User: How can a small binder grip a mostly helical surface where acidic and basic side chains lie among histidines and nonpolar patches? The target is a bacterial C_GCAxxG_C_C family protein, and the binder is a 76-residue minibinder.

Target: MAETAGGRERETEELVQLAVERAAHFYGVHKLCCSEAVIVTINQGFGGGLSPEAALQLGAGFCHGMGGAGCTCGALGGAVAAMGLLMGPHGKDGCKKKKFRALVREMHDRFRERFGATCCRVLSKKVKHDAKAHWANCLQLTSGGAEIAVRLLLAARPDLVDTADRDFLTGGNRL

Starting binder: GEEVFRARAFEDDGDVYAYFSRLSKDGDTKIVEMFRLASRKDAEEVRRRGARRMTEEEVRRLIARLKRALRRARRR

In silico complex, binder last:
Amino acid sequence: MAETAGGRERETEELVQLAVERAAHFYGVHKLCCSEAVIVTINQGFGGGLSPEAALQLGAGFCHGMGGAGCTCGALGGAVAAMGLLMGPHGKDGCKKKKFRALVREMHDRFRERFGATCCRVLSKKVKHDAKAHWANCLQLTSGGAEIAVRLLLAARPDLVDTADRDFLTGGNRL
Amino acid sequence: GEEVFRARAFEDDGDVYAYFSRLSKDGDTKIVEMFRLASRKDAEEVRRRGARRMTEEEVRRLIARLKRALRRARRR
């Protein structure tokens, strides 16, 4: 019993770390924007049910704080959309809308607590004039958004630990 | 310190990449380094070393060595 709980906790942590790395890879190597990287990582890694193309298209509008408007951060927006794929009230594996909205509120609040804000304008303020620093900042927001979302998803749906696509999460170009 | 360092490698479309991260006490992950590796042998070393806990200094030395190997491979 305790060993089983400890083993599940270790597996959960490993999957979270794999998702962090995979989202970072899509952002940094494939040059996907923050929202696209988060959505496609969670969709493909945890069975969101969309083709990679559909997941990328859903994320594209959130790039640069919704088309450059400067809010809301695409890493947060993409995470929320990805959570909808796995837990949203209209899916067969989802939860009721009130419970889902509470889960999304938790995602938002943890993101804000960790990074200090939810708007790109605020999050990027100190680095906006240095392209490399701006890129590095958004890398952390992207991987961190994926981290928070996957922790919340695995806590709410422990069954995902058993069905996660570890081959996708550890490598291979499966877009 | 209390921070845990992770080293991972994975393959994407024939290339290999390394990811080094730091896990804070609070469970938050920061990507310390990510870069393409010179060879699959380097990826195997990253996986082997990353199977065990690494100190910050061990991570820094490994990163430096891997980056030197990549620079040498590109000069040929």

Reply: It has to meet each patch with suitable chemistry. All structures and binding effects here are computed, not measured.

The binder presents three strands. On the first, R6 and R8 face target E14 and E21, while F10 and D12 lie against target H25. On the second, Y17 and Y19 also meet that histidine. On the third, D28 pairs with target R114, T29 hydrogen-bonds to target Q17 and E147, and I31 and M34 cover target A24 and L139. Each round makes swaps in the parent, the best binder so far.

User: Judge the D12T variant: does binding drop?

Reply: No, predicted binding holds steady. The aspartate hydrogen-bonds to target H25 and H30. Threonine gives up those bonds but stays against H25 and bonds to the backbone of target G171. Binder D13 takes over the bond to H30, which may compensate. The parent stays.

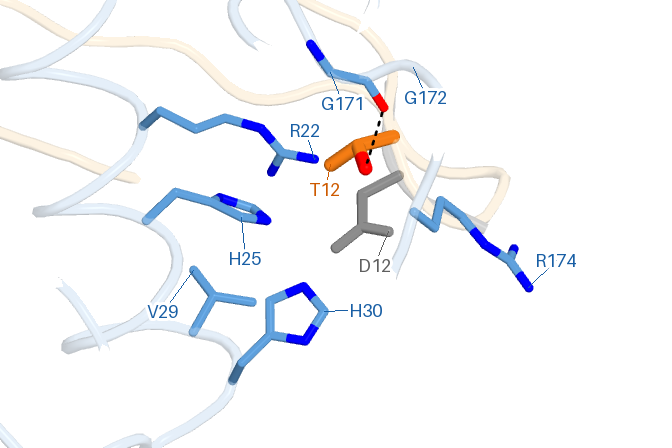
D12T near target H25, H30 and G171, with the old side chain gray, the new one orange and target residues blue. Dashes in these pictures mark polar contacts in a single prediction; a bond that most other predictions lack is treated as absent in the text.

User: Does F10Y strengthen the binder's hold?

Reply: No, modelled binding stays roughly where it was, and the swap is not kept. Phenylalanine rests against target R22, H25, T170 and G171. Tyrosine keeps T170 and trades the rest for contact and a hydrogen bond with target E21, apparently an even exchange.

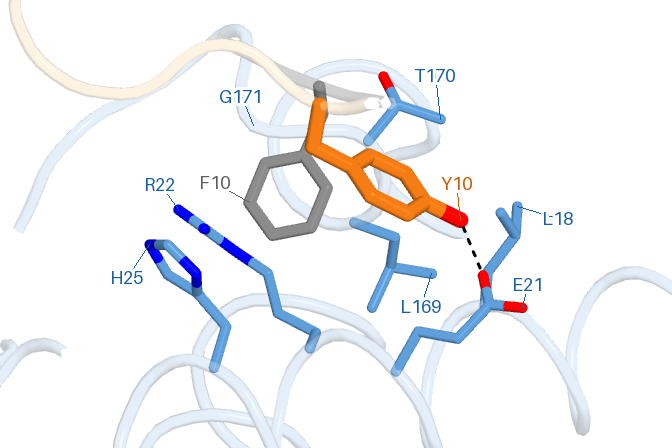
F10Y with target E21, R22, H25 and T170.

User: Describe how the F10I variant binds compared with the parent.

Reply: It is predicted to bind more tightly and becomes the parent. Isoleucine sits against target E21 and H25, letting go of R22, T170 and G171. A compact, branched side chain may fit this helix better than either aromatic ring. Elsewhere, binder D28 is no longer close to the like charge of target E147, which could also help.

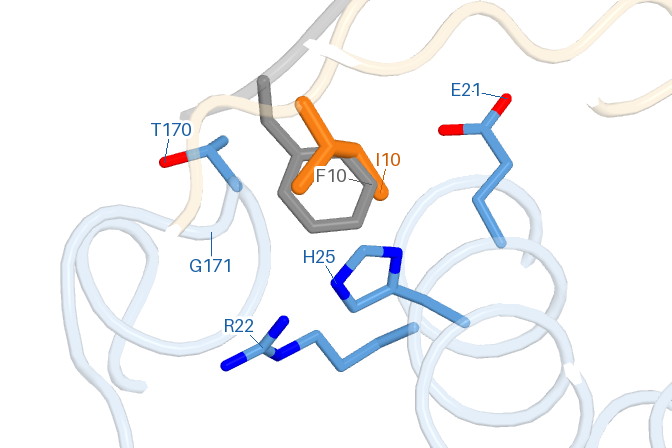
F10I with target E21, R22 and H25.

User: How does Y17A alter recognition of the target?

Reply: Predicted recognition worsens, so Y17 stays. Its ring on the second strand lies across target H25 and V29, which alanine can hardly reach. Losing that cover probably outweighs a new salt bridge between binder D12 and target R22.

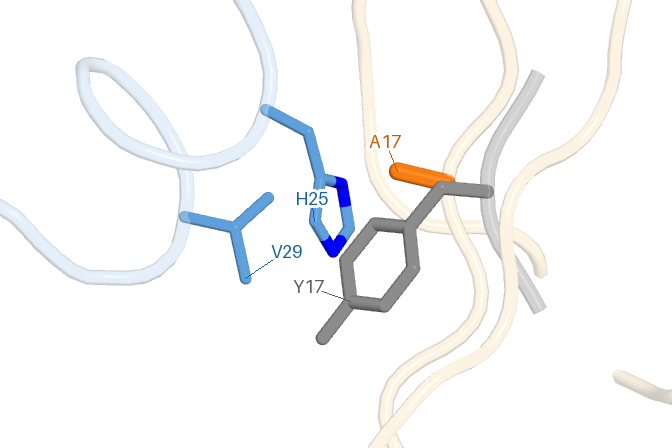
Y17A with target H25 and V29.

User: Does E11D/D12K/D13E bring about stronger binding?

Reply: No, computed binding weakens greatly, and the swaps are dropped. In the parent, E11 grazes the target around G171, D12 bonds to target H25 and H30, and loop residue D13 has no lasting contact. The variant cannot be placed reliably on the target, so its contacts are unknown. Charge reversal at binder position 12 is a suspect, but this round cannot separate the swaps.

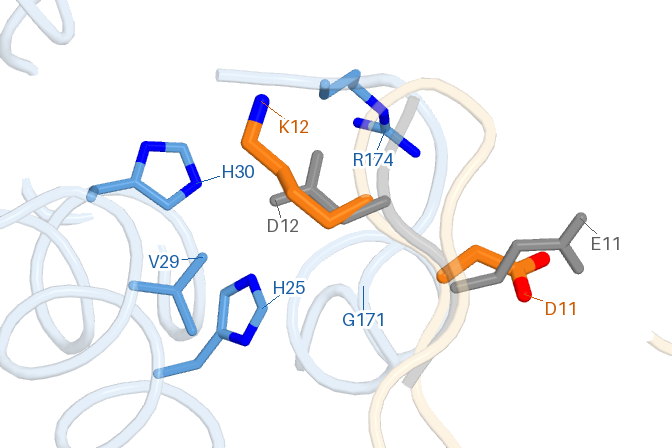
D12K and E11D with target H25, H30, G171 and R174.

User: Is R8L a favourable change?

Reply: It is predicted to be neutral and is not kept. This first-strand arginine has a salt bridge to target E21 in the parent. Leucine loses the charge pairing but touches both E21 and target L18, so nonpolar contact may make up the difference.

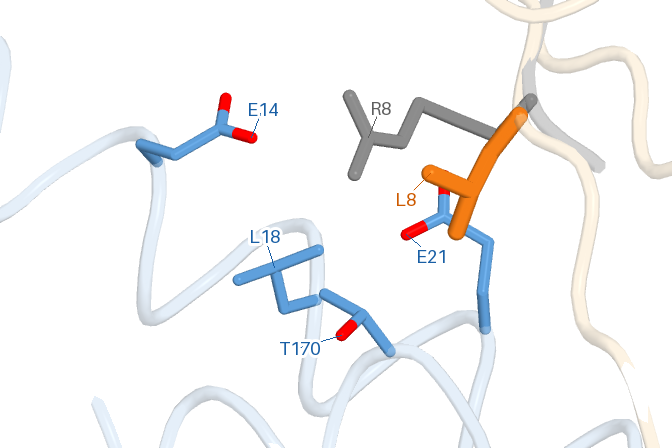
R8L with target E14, L18 and E21.

User: Judge M34Q: does binding drop?

Reply: No, it holds steady in the prediction, and the parent is unchanged. Methionine on the third strand nestles against target G28, W135 and L139. Glutamine replaces that packing with a hydrogen bond from its amide to the backbone of target A24, seemingly of similar worth.

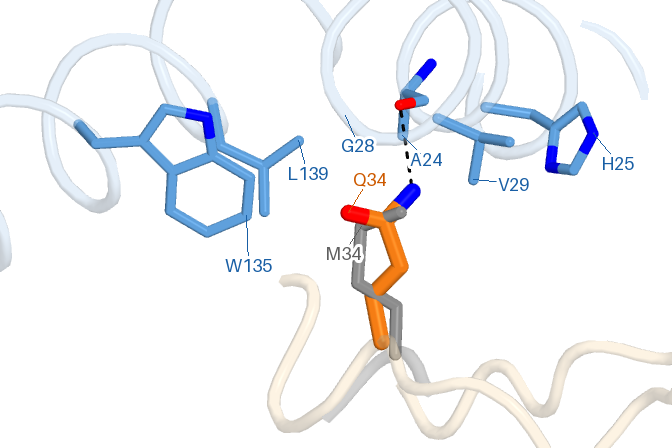
M34Q with target A24, G28, W135 and L139.

User: Does E11D alone strengthen the hold?

Reply: No, expected binding stays about the same, so E11 remains. Glutamate only brushes target T170, G171 and G172, while aspartate makes a backbone-to-backbone hydrogen bond with G172. Since this swap is tolerated alone, the earlier triple's loss more likely comes from D12K, D13E or the combination.

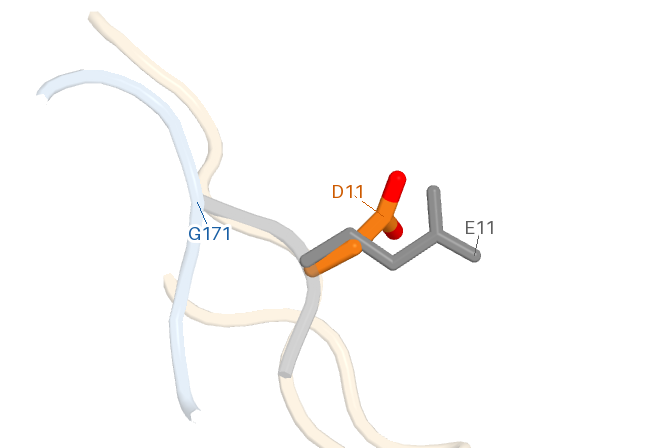
E11D with target G171.

User: Describe how I31W binds relative to the parent.

Reply: It is modelled to bind about as well and is not adopted. Isoleucine fits against target A24 and L139, with its backbone bonded to target Q140. The bulkier tryptophan merely skims Q140, and binder T29 loses its backbone bond to target R114. New contacts from binder R8, D12 and Y19 may offset these losses.

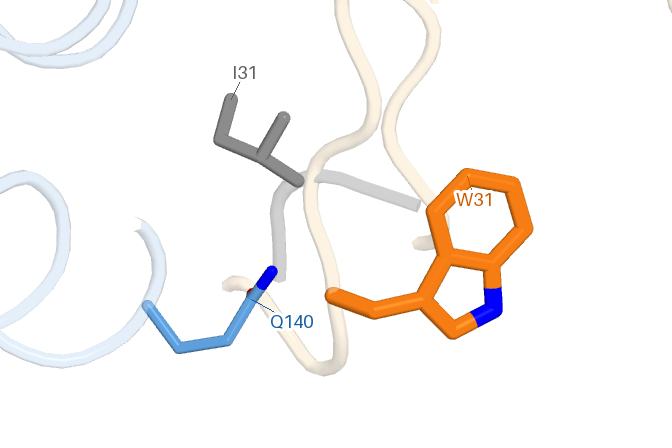
I31W with target Q140, the old binder laid onto the new pose.

User: How does E11A alter recognition?

Reply: Predicted recognition is unchanged, as is the parent. Alanine replaces glutamate's glancing contact with the same backbone bond to target G172 that aspartate makes. That bond needs no particular side chain, which may explain the tolerance here.

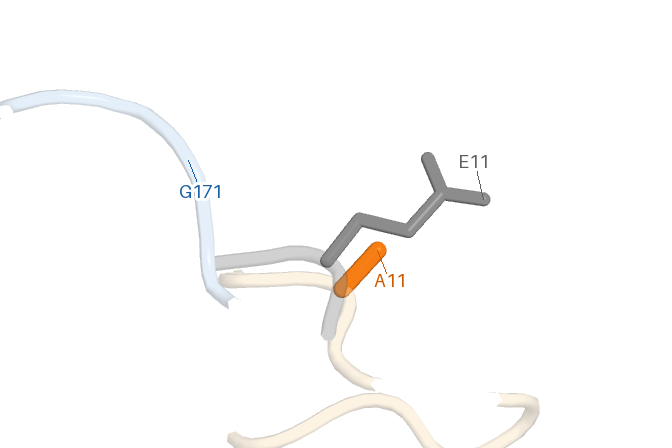
E11A with target G171.

User: Does R6K bring about stronger binding?

Reply: No, modelled binding weakens, and R6 stays. Arginine forms salt bridges with target E14 and E21 and lies along target Q17. Lysine keeps the charge but finds no stable contact, suggesting that arginine's reach and broad, hydrogen-bonding guanidinium group matter.

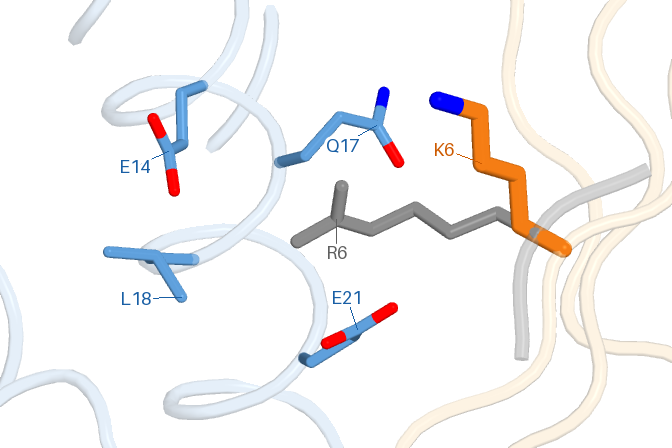
R6K with target E14, Q17 and E21.

User: Would Y19R be favourable for binding?

Reply: No, it is predicted to be strongly unfavourable and is discarded. The second-strand tyrosine rests on target A24 and H25 and hydrogen-bonds to H25. Arginine still touches H25 but bonds to the backbone of target E21, while binder R6 loses its salt bridge to E21. The likely cost is both losing the ring and disturbing that neighbouring charge pair.

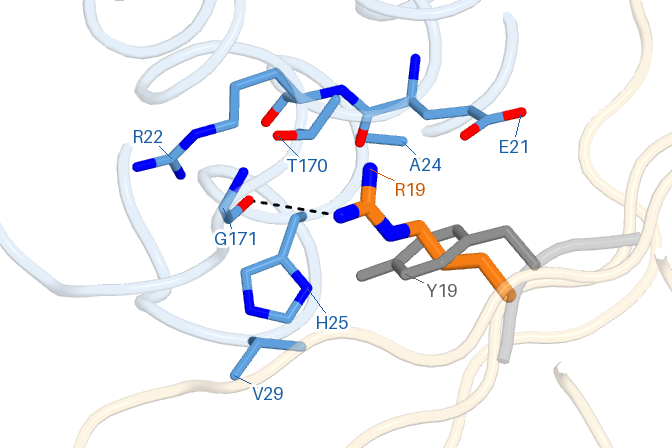
Y19R with target E21, A24 and H25.

User: Judge the R6S variant: does binding drop?

Reply: Yes, computed binding drops sharply, so the parent stands. Serine is short and uncharged, and it retains none of arginine's contacts with target E14, Q17 and E21. Together with the lysine result, this suggests that the acidic patch rewards both positive charge and arginine's shape.

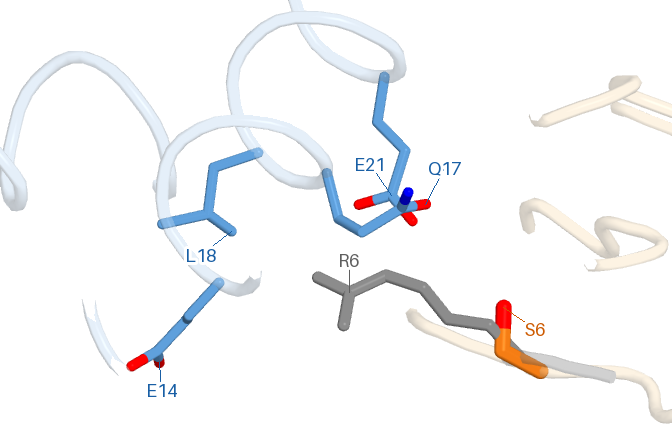
R6S with target E14, Q17 and E21.

User: Does D28N strengthen the binder's grip?

Reply: No, predicted binding is roughly level, and D28 remains. Asparagine still leans on target R114 but lacks the charge for aspartate's salt bridge. That bridge seems to add little overall, perhaps because acidic target E147 is also nearby.

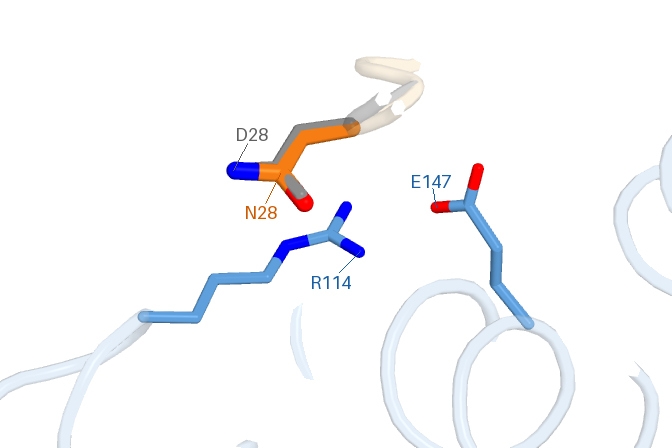
D28N with target R114 and E147.

User: Describe how K25P/M34Q/V59A binds compared with the parent.

Reply: It is expected to bind more tightly, and all three swaps enter the parent. Binder Q34 again exchanges methionine's packing for a bond to the backbone of target A24. Binder positions 25, in a loop, and 59, in the second helix, have no stable target contact before or after. Elsewhere, binder R8 gains contact with target L18 and the T170 backbone, and binder I31 with target V20. Proline might stiffen the loop, but no single swap can be credited.

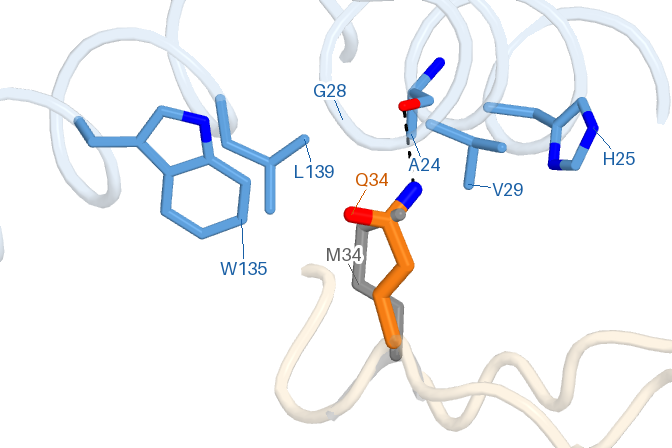
M34Q with target A24, G28, W135 and L139.

User: How does D15R alter recognition?

Reply: Modelled recognition is unchanged, and the swap is left out. Neither side chain at this second-strand position engages the target consistently. Binder R8 loses its new contacts with target L18 and T170 at no evident cost, so they are probably not decisive.

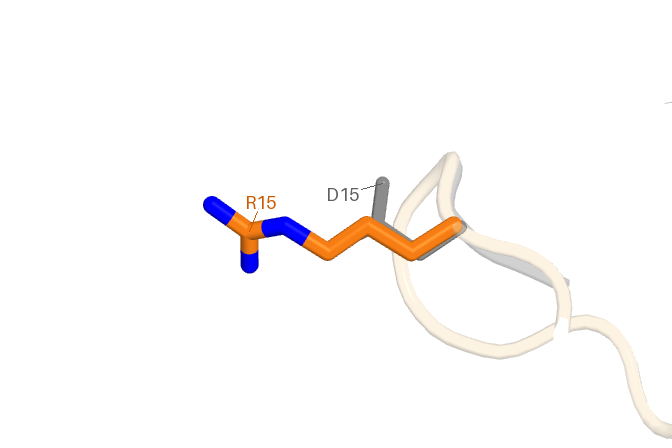
D15R, with no target residue near enough to draw.

User: Does Q34M bring about stronger binding?

Reply: No, predicted binding matches the parent, which keeps Q34. Methionine regains target G28, W135 and L139 and gives up the bond to target A24. The two residues again look interchangeable, which points to K25P, V59A or both as the source of their round's gain.

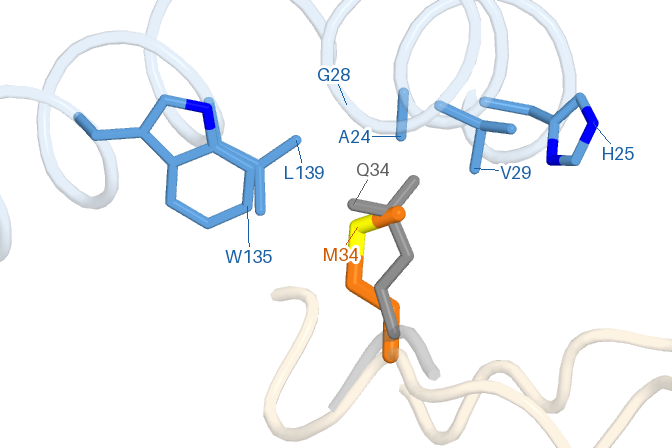
Q34M with target A24, G28, W135 and L139.

User: Is F5Y a favourable change?

Reply: Yes, it is predicted to be favourable, and the variant becomes the parent. The swap adds a hydroxyl to a first-strand ring, but neither residue stays in touch with the target. The contacts do not explain the gain.

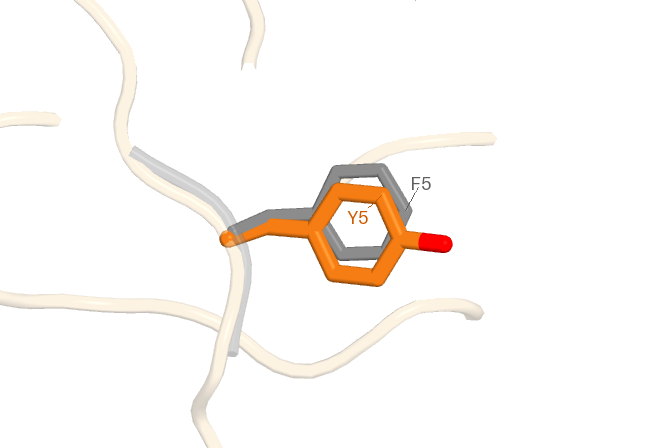
F5Y, with no target residue near enough to draw.

User: Which design is best overall, and what does this target want from a binder?

Reply: The best carries F5Y/F10I/K25P/M34Q/V59A. It is predicted to bind far better than the starting design, with a confidently modelled interface.

Its sequence is: GEEVYRARAIEDDGDVYAYFSRLSPDGDTKIVEQFRLASRKDAEEVRRRGARRMTEEEARRLIARLKRALRRARRR

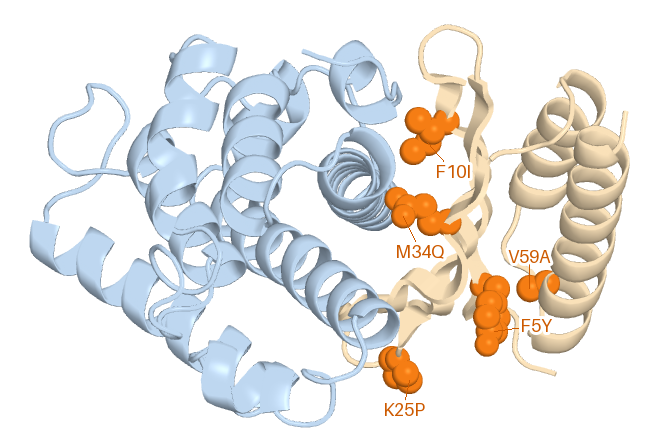
The whole final complex, with the target pale blue, the binder pale orange and side chains that differ from the start as orange spheres.

The predictions favour arginine at binder position 6, spanning target E14 and E21, and tyrosines at 17 and 19 around target H25, with Y17 also covering target V29. At binder position 10 they prefer isoleucine to phenylalanine or tyrosine, although it is not among the final design's main contacts. Binder D12 bonds to target H25 and H30, and threonine is tolerated in its place. Binder G27 bonds to target R151, and T29 to target Q17, R114 and E147, but neither position is tested by a swap.

Binder positions 8, 11, 15, 28, 31 and 34 accept the alternatives tried with little predicted effect. Away from the contacts, the predictions favour binder Y5 and the P25/A59 pair, for reasons that remain unclear. They argue against lysine or serine at binder position 6, alanine at 17, arginine at 19, and the combination E11D/D12K/D13E.